# Nanobody variants against a Parabacteroides DUF3859 protein

The target is a DUF3859 domain-containing protein from an unclassified Parabacteroides.

Target sequence: MPKIAPVFSIKSYGLYTAWDRGSKDLPKIIKHTLDIPAELGVEFGFILSVKKGKGEILEYCIDHPPFCDEDGKVMPPFVGTYFVNSNDFEFFLGDTIWEPADDKRGTWTLVVSYKGKEVARKCFNIF

Starting nanobody, numbered sequentially along the chain: DVQLQASGGGSVQAGGSLRLSCVASQNISIFRFMGWYRQVPGSQRERVALIYTGGTKYAGSVEGRFTISRDNAKNSIYLQMNNLKPEDSAVYYCRAQRYLSYWGQGTQVTVSS

Modelled complex:
């Protein structure tokens, strides 16, 4: 039987309902958009569908404007991994606008990679 | 509305240990991070320890002596404080950050020589 590679697709993107990072329930799409208001509590990102990827590990990177931590140091891109636990898998990659809202304005680039190769990308403009 | 209740403070001799607890009124998985801060009268609150999805961060003065941990099932974070020194005496506050910061009322730690 031929090997079957995972299939990736962006199911939705834009504004979402409140994200619970620990829940198995994904946030719900409110509006498809790449233009995100810089307002406290706004949830944005995308949902990625992964077919036939059970047991695989995905890498993500969120590159963001150069806002600083409490020590005044520019924060690095947010990075991490997702473990794919089924052959019909979905996850949300995104963030919530937090105080201060003003320094979140600019381009946010959300990327998912598989074995070092980009498989999904969205660029949001926080205005 | 998020409420945080810190507890576990008290008096100990130098070299002793204490464990602080902070219980949230909501599921703590919604926060970007949680942490512990401390304050002596007349000074600004200083960050002691943070916990977030990707790891932990400590003030240099407590690294190796203090450990922050999280229990999502109990909506709680903890601060295990070992080898306490008189300069660790302060009111300790827990913090939770989502889009706003939420603060507990604080718990007093007093370390005598």
């Amino acid at each position: 039987m031929p090997k079957i590679a995972p299939v990736f697709s962006i199911k939705s993107y834009g504004l979402y309902t409140a994200w619970d990072r620990g829940s198995k329930d994904l946030p719900k799409i409110i509006k498809h958009t790449l233009d995100i208001p810089a307002e406290l509590g706004v949830e944005f990102g995308f949902i990625l569908s992964v077919k036939k990827g059970k047991g695989e590990i995905l890498e993500y990177c969120i590159d963001h404007p150069p806002f600083c931590d409490e020590d005044g140091k520019v924060m690095p891109p947010f990075v991490g991994t997702y473990f794919v636990n089924s052959n019909d898998f979905e996850f949300f990659l995104g963030d919530t606008i937090w105080e201060p809202a003003d320094d979140k304005r600019g381009t946010w680039t959300l990327v998912v990679s598989y074995k070092g190769k980009e498989v999904a990308r969205k660029c949001f403009n926080i205005f | 509305d998020v409420q945080l209740q810190a507890s576990g403070g008290g008096s100990v001799q130098a070299g002793g240990s204490l464990r602080l607890s902070c219980v949230a009124s909501q599921n703590i998985s919604i926060f970007r991070f949680m942490g512990w801060y401390r304050q002596v009268p007349g000074s600004q609150r200083e960050r002691v320890a943070l916990i977030y999805t990707g790891g932990t961060k400590y003030a240099g003065s407590v690294e190796g002596r203090f450990t922050i941990s999280r229990d999502n099932a109990k909506n709680s974070i903890y601060l295990q404080m070992n080898n306490l020194k008189p300069e660790d005496s302060a009111v300790y506050y827990c913090r939770a950050q989502r889009y706003l910061s939420y603060w507990g009322q604080g718990t007093q730690v007093t370390v005598s020589s």

Nothing here was measured in a laboratory, and every structure and outcome is a computed prediction.

1. The binder's Ser29, in CDR1, hydrogen-bonds to the target's Asp20 and Gly22 backbone, and its Ser101, in CDR3, to target Glu99. Its Leu100 grazes target Leu40 and Glu99, while its Thr53, in CDR2, has no stable partner. True or false: p.Ser29Phe/p.Thr53Met/p.Leu100Ile/p.Ser101Thr weakens predicted binding. True, and the starting design remains the incumbent, the best so far. The variant cannot be placed reliably on the target. Losing the Ser29 hydroxyl may matter, but no replacement can be singled out.

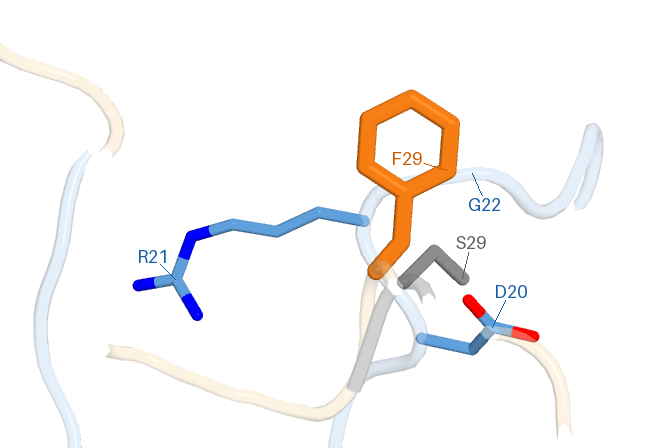
The binder's p.Ser29Phe beside target Asp20, Arg21 and Gly22, with the old side chain gray, the new one orange and target residues blue. These views use one predicted model apiece and draw its polar contacts as dashes; the text goes by what most predictions agree on, which may be fewer bonds.

2. What is the verdict on p.Leu100Tyr alone, where the binder's leucine only brushes target Leu40 and Glu99? Unfavourable, with weaker predicted binding, so the incumbent stays. No dependable pose emerges. A large aromatic ring may fit this edge of the interface less well than an aliphatic side chain.

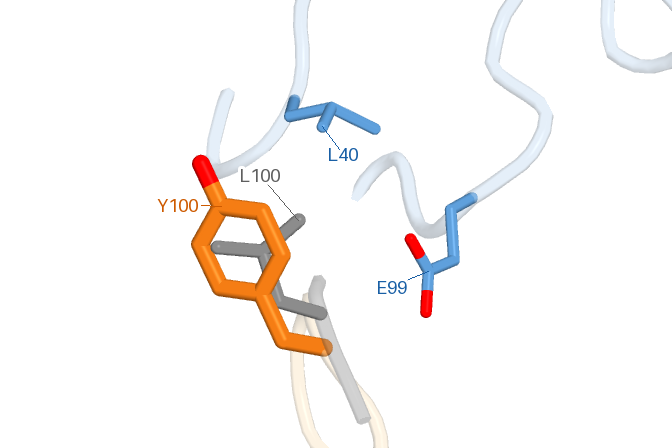
The binder's p.Leu100Tyr with target Leu40 and Glu99.

3. In the binder's CDR3, Gln97 lightly touches target Trp98 and Glu99, and Arg98 hydrogen-bonds to the backbone of target Trp19. Binder Tyr99 lies against target Leu40, Gly41 and Trp98 and pairs backbones with Glu99. What is the expected affinity change for p.Gln97Leu/p.Arg98Tyr/p.Tyr99Thr? A decrease, and the variant is dropped. Its placement is uncertain. Rebuilding three consecutive positions may unsettle the loop, which says little about each replacement separately.

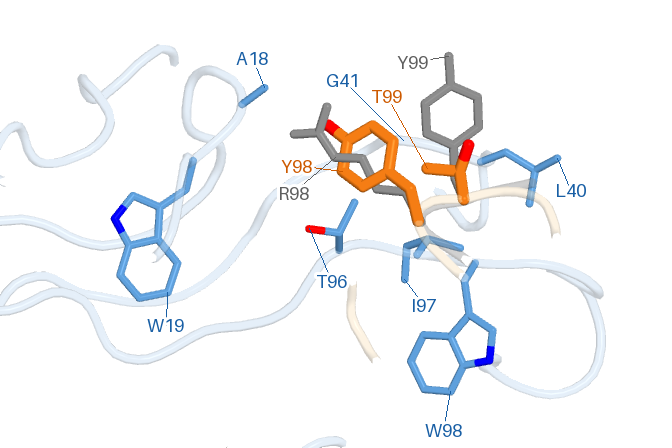
The binder's p.Tyr99Thr and p.Arg98Tyr, with target residues including Trp19, Leu40, Gly41 and Trp98.

4. True or false: p.Gln97Lys, replacing the binder glutamine that skims target Trp98 and Glu99, weakens predicted binding. True, by a large margin, so the starting design holds. There is no trustworthy pose to inspect. A lysine might seem a natural partner for the glutamate, but its charge may be costly to bury beside the tryptophan.

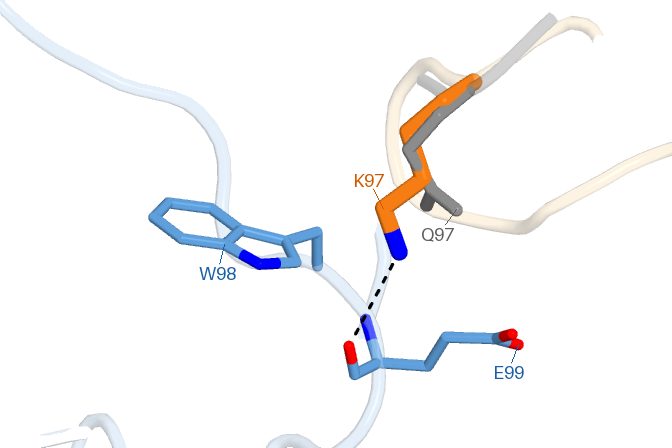
The binder's p.Gln97Lys with target Trp98 and Glu99.

5. What is the verdict on p.Thr53Met/p.Gly54Phe/p.Gln97Leu, given that the two CDR2 residues make no lasting target contact and binder Gln97 just reaches target Trp98 and Glu99? Favourable: predicted binding improves, and this becomes the incumbent. Binder Leu97 now rests against both target residues, while Met53 and Phe54 still have no steady partner. The binder's Arg95 gains a salt bridge to target Glu99, and its framework Arg47 loses one to target Glu70. Nonpolar contact with the tryptophan is a plausible reason, though the leucine's share is not isolated.

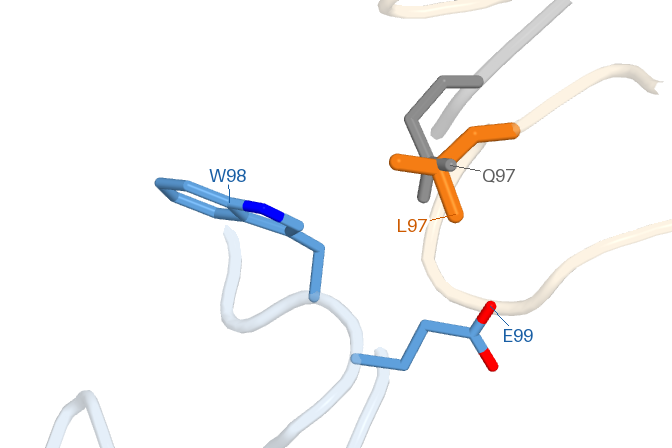
The binder's p.Gln97Leu with target Trp98 and Glu99.

6. The incumbent's Arg32 forms a salt bridge with target Asp95 and leans on Trp98, and its Phe33 sits against target Glu70. Its Arg95 bridges to target Glu70 and Glu99, and its Ser101 hydrogen-bonds to that same Glu99. What is the expected affinity change for p.Arg32Gln/p.Phe33His/p.Arg95Met/p.Ser101Tyr? A large decrease, leaving the incumbent in place. No convincing complex is modelled. Removing two arginines that face an acidic surface is a likely cause, although the other replacements may contribute.

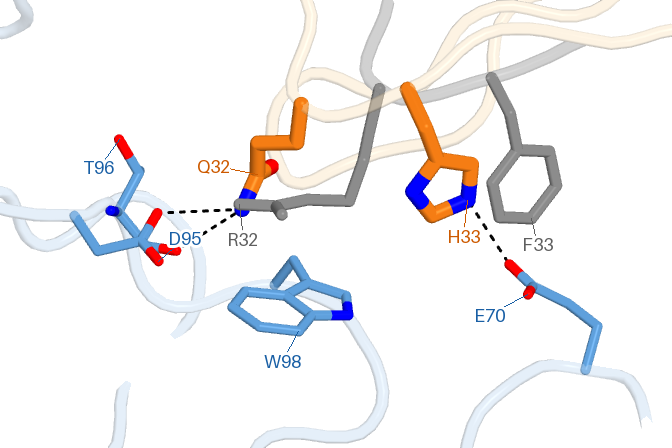
The binder's p.Arg32Gln and p.Phe33His with target Glu70, Asp95, Thr96 and Trp98.

7. Binder Ser101 hydrogen-bonds to target Glu99 through both backbone and side chain. True or false: p.Ser101Asn weakens predicted binding. True, so serine stays. Asparagine keeps the hydrogen bonding, but target Glu99 loses its salt bridge with binder Arg95 and its close fit with binder Leu97. The larger side chain probably disturbs the arrangement around the glutamate.

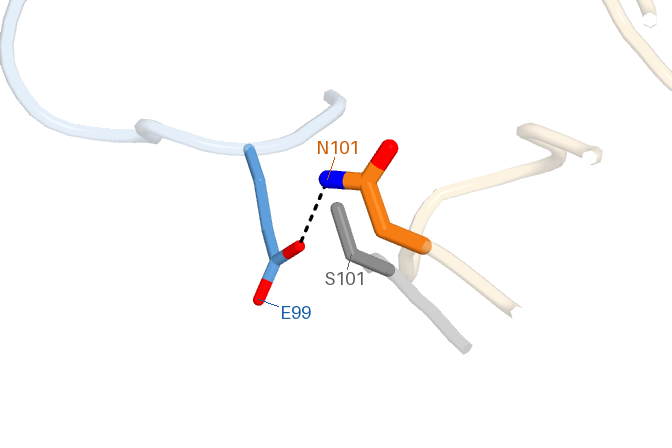
The binder's p.Ser101Asn with target Glu99.

8. What is the verdict on p.Leu100Ile, at a binder position in only glancing contact with target Leu40 and Glu99? Favourable, with stronger predicted binding, and it makes a new incumbent. Isoleucine touches the same residues just as lightly, so the contacts do not explain the gain. Branching close to the backbone may help hold this part of CDR3 in shape.

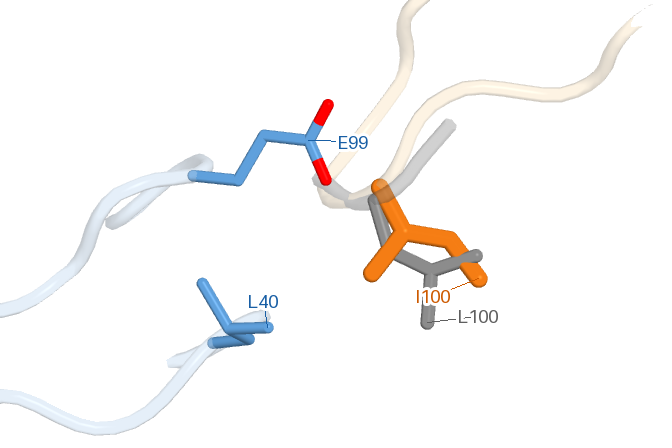
The binder's p.Leu100Ile with target Leu40 and Glu99.

9. The binder's Arg32 engages target Asp95 and Trp98, and its Phe33 meets target Glu70. Its Tyr99 covers target Leu40, Gly41 and Thr96 and pairs backbones with Glu99, to which its Ser101 also hydrogen-bonds. What is the expected affinity change for p.Arg32Glu/p.Phe33Lys/p.Tyr99Met/p.Ser101Arg? A steep decrease, and none of these is kept. The variant finds no reliable position. A glutamate facing target Asp95 would turn attraction into repulsion, one possible cause among the four replacements.

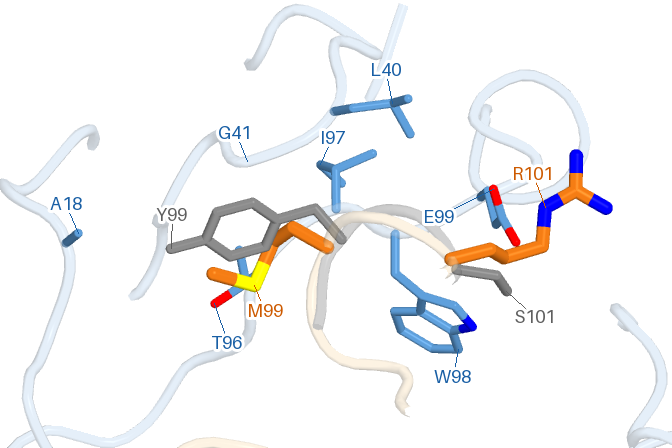
The binder's p.Tyr99Met and p.Ser101Arg, laid onto the earlier design's pose, with target residues including Leu40, Gly41, Trp98 and Glu99.

10. Binder Phe33 and Leu50 both lie against target Glu70, binder Arg98 grazes target Trp98, and binder Ser101 hydrogen-bonds to target Glu99. True or false: p.Phe33Leu/p.Leu50Asn/p.Arg98Val/p.Ser101Ile weakens predicted binding. True, and greatly, so the incumbent is unchanged. In the binder, Asn50 gains a hydrogen bond to target Glu70, but Leu33 loses touch, and Val98 remains marginal. Binder Ile101 presses on target Glu99 without hydrogen bonding, and binder Arg95 and Leu97 lose their hold on that glutamate. These losses seem to outweigh the new bond.

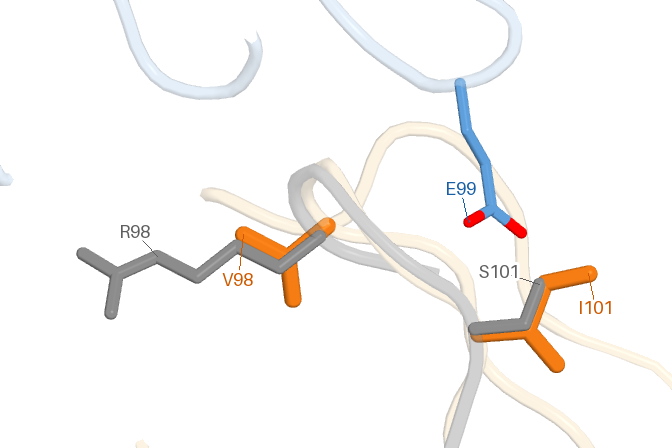
The binder's p.Ser101Ile and p.Arg98Val, with target Glu99.

11. What is the verdict on p.Ile30Asp/p.Arg98Tyr, when the incumbent's Ile30 has no steady target contact and its Arg98 only skims target Trp98? Favourable: binding is predicted to improve, and both are carried forward. Binder Asp30 hydrogen-bonds to the backbone of target Arg21, although it sits near the like-charged target Asp20. Binder Tyr98 brushes target Trp19 and Trp98. The new hydrogen bond may outweigh the repulsion, but the two replacements cannot be separated.

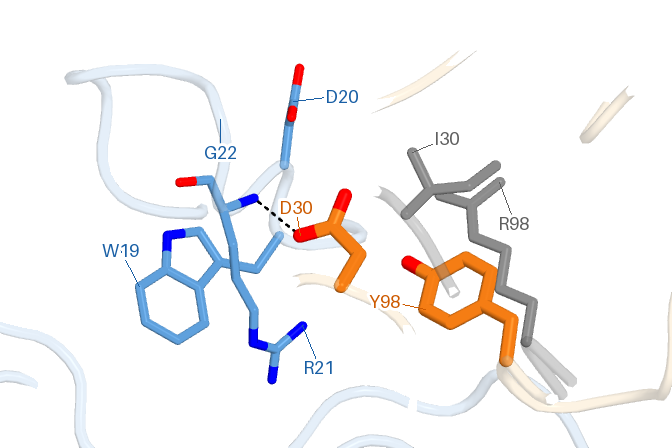
The binder's p.Ile30Asp and p.Arg98Tyr with target Trp19, Asp20, Arg21 and Gly22.

12. What is the expected affinity change for p.Ser101Asp, at the binder serine whose backbone and hydroxyl both bond to target Glu99? A decrease, so serine is retained. The backbone bond survives and binder Ile100 settles against the glutamate, but a carboxylate now replaces the hydroxyl beside another carboxylate. Trading a hydrogen bond for repulsion probably accounts for the loss.

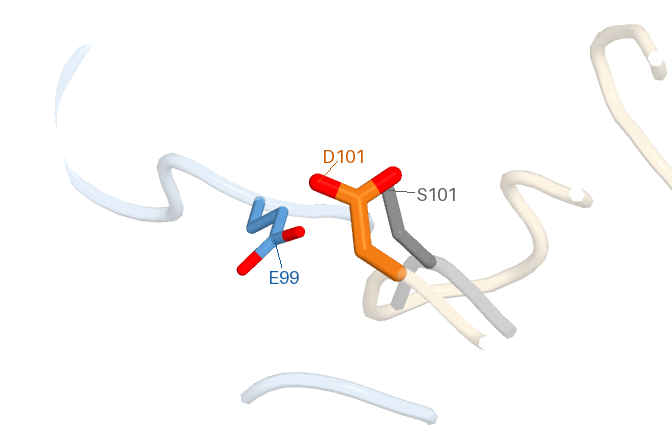
The binder's p.Ser101Asp with target Glu99.

13. The binder's Ser29 grazes target Arg21, its Asp30 bonds to that residue's backbone near target Asp20, and its Tyr52 grazes target Glu70. Its Tyr99 spans target Leu40, Gly41, Thr96 and Trp98 and pairs backbones with Glu99. True or false: p.Ser29Met/p.Asp30Asn/p.Tyr52Asp/p.Tyr99Thr weakens predicted binding. False; it is predicted to bind more strongly and becomes the incumbent. Binder Met29 lies along target Arg21, and binder Asn30 keeps its backbone contact while also touching and hydrogen-bonding to target Asp20. Binder Thr99 retains only target Gly41 and the backbone pairing, and binder Ile100 closes in on target Glu99. Binder Asp52 has no stable partner, and Leu50 leaves target Glu70. Relief of the repulsion at position 30 is a plausible contributor, and the ring at 99 appears dispensable in this setting.

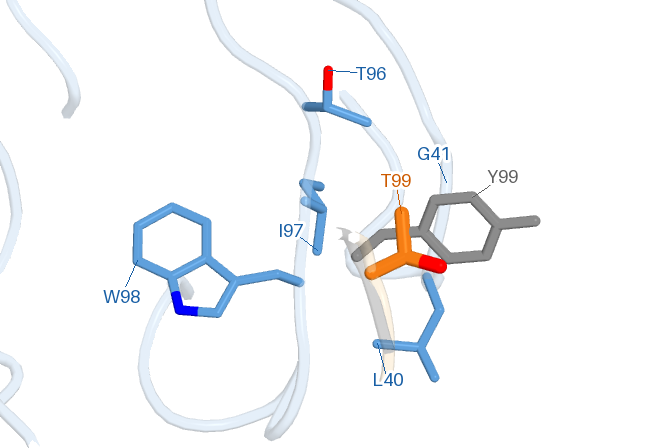
The binder's p.Tyr99Thr with target Leu40, Gly41, Thr96, Ile97 and Trp98.

14. What is the verdict on p.Met29Asp/p.Leu97Tyr, where the binder's methionine rests on target Arg21 and its leucine on target Trp98 and Glu99? Strongly unfavourable, with much weaker predicted binding, and the incumbent stands. Binder Asp29 still touches the arginine, and binder Tyr97 meets the tryptophan and bonds to the backbone of target Glu99. However, binder Ser101 loses its hydrogen bonding to that glutamate, and binder Thr99 moves from target Gly41 to Trp98. The bulkier ring may displace CDR3, though the aspartate could share the blame.

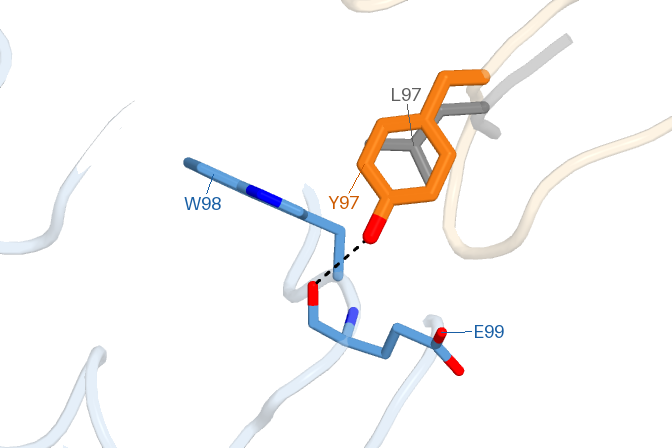
The binder's p.Leu97Tyr with target Trp98 and Glu99.

15. In the binder's CDR1, Asn27 touches target Gly22, Asn30 bonds to target Asp20 and Arg21, and Arg32 engages target Asp95 and Trp98. Binder Leu97 sits against target Trp98 and Glu99. What is the expected affinity change for p.Asn27Met/p.Asn30Lys/p.Arg32Gln/p.Leu97Phe? A large decrease, so the variant is discarded. Its pose is too uncertain to interpret. It again removes the Arg32 charge and puts a ring at 97, either of which could be costly.

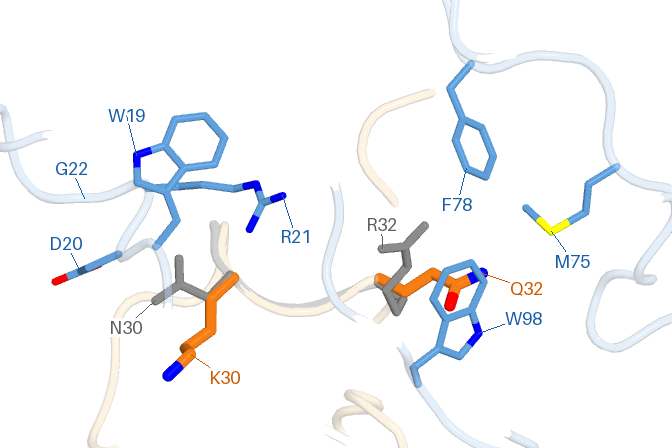
The binder's p.Arg32Gln and p.Asn30Lys, laid onto the earlier design's pose, with target residues including Asp20, Arg21, Gly22 and Trp98.

16. Binder Thr99 touches target Gly41 and pairs backbones with target Glu99, which binder Ile100 also touches and binder Ser101 hydrogen-bonds. True or false: p.Thr99Tyr/p.Ile100Tyr/p.Ser101Asn weakens predicted binding. True, markedly, and the incumbent remains. Binder Tyr99 regains its broad contact with target Leu40, Gly41, Thr96 and Trp98, and binder Asn101 touches and hydrogen-bonds to target Glu99. Yet binder Tyr100 shifts to target Leu40, and binder Leu97 loses the glutamate. Tyr100 and Asn101 were each unfavourable alone, so they probably contribute here despite the added contact.

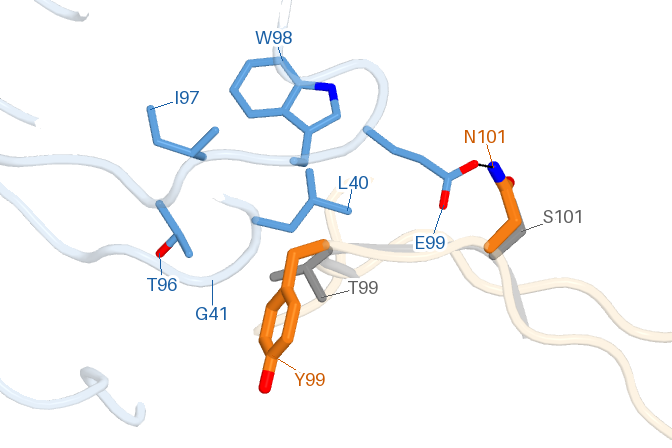
The binder's p.Thr99Tyr and p.Ser101Asn, with target residues including Leu40, Gly41, Trp98 and Glu99.

The best design is variant 13, which has a confidently modelled interface and is predicted to bind far better than the start. It carries p.Ser29Met/p.Ile30Asn/p.Tyr52Asp/p.Thr53Met/p.Gly54Phe/p.Gln97Leu/p.Arg98Tyr/p.Tyr99Thr/p.Leu100Ile.

Its sequence: DVQLQASGGGSVQAGGSLRLSCVASQNIMNFRFMGWYRQVPGSQRERVALIDMFGTKYAGSVEGRFTISRDNAKNSIYLQMNNLKPEDSAVYYCRALYTISYWGQGTQVTVSS

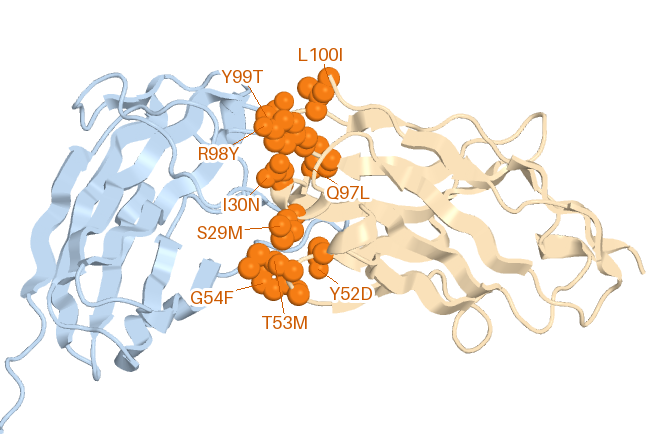
The whole final complex, with the target pale blue, the binder pale orange and side chains that differ from the start as orange spheres.

The predictions favor a binder that meets this target's acidic residues with positive charge. Binder Arg32 pairs with target Asp95, while binder Arg47, Lys57 and Arg95 serve the target's Asp69, Glu70 and Asp71 loop, with binder Phe33 alongside. Every variant that replaces Arg32 or Phe33 fares much worse, although always with other replacements present.

Around target Trp98 and Glu99, the predictions favor modest side chains in CDR3: leucine at 97, isoleucine at 100 and a small hydroxyl-bearing serine at 101. Position 99 pairs with the target's backbone and can be threonine. Along the target's Asp20 to Gly22 loop, the best design uses Asn27, Met29 and a neutral hydrogen-bonding Asn30. The predictions argue against lysine at binder position 97, tyrosine at 100, and asparagine or aspartate at 101. Less certainly, they also disfavor aromatic rings at 97 and the loss of the interface arginines at 32 and 95.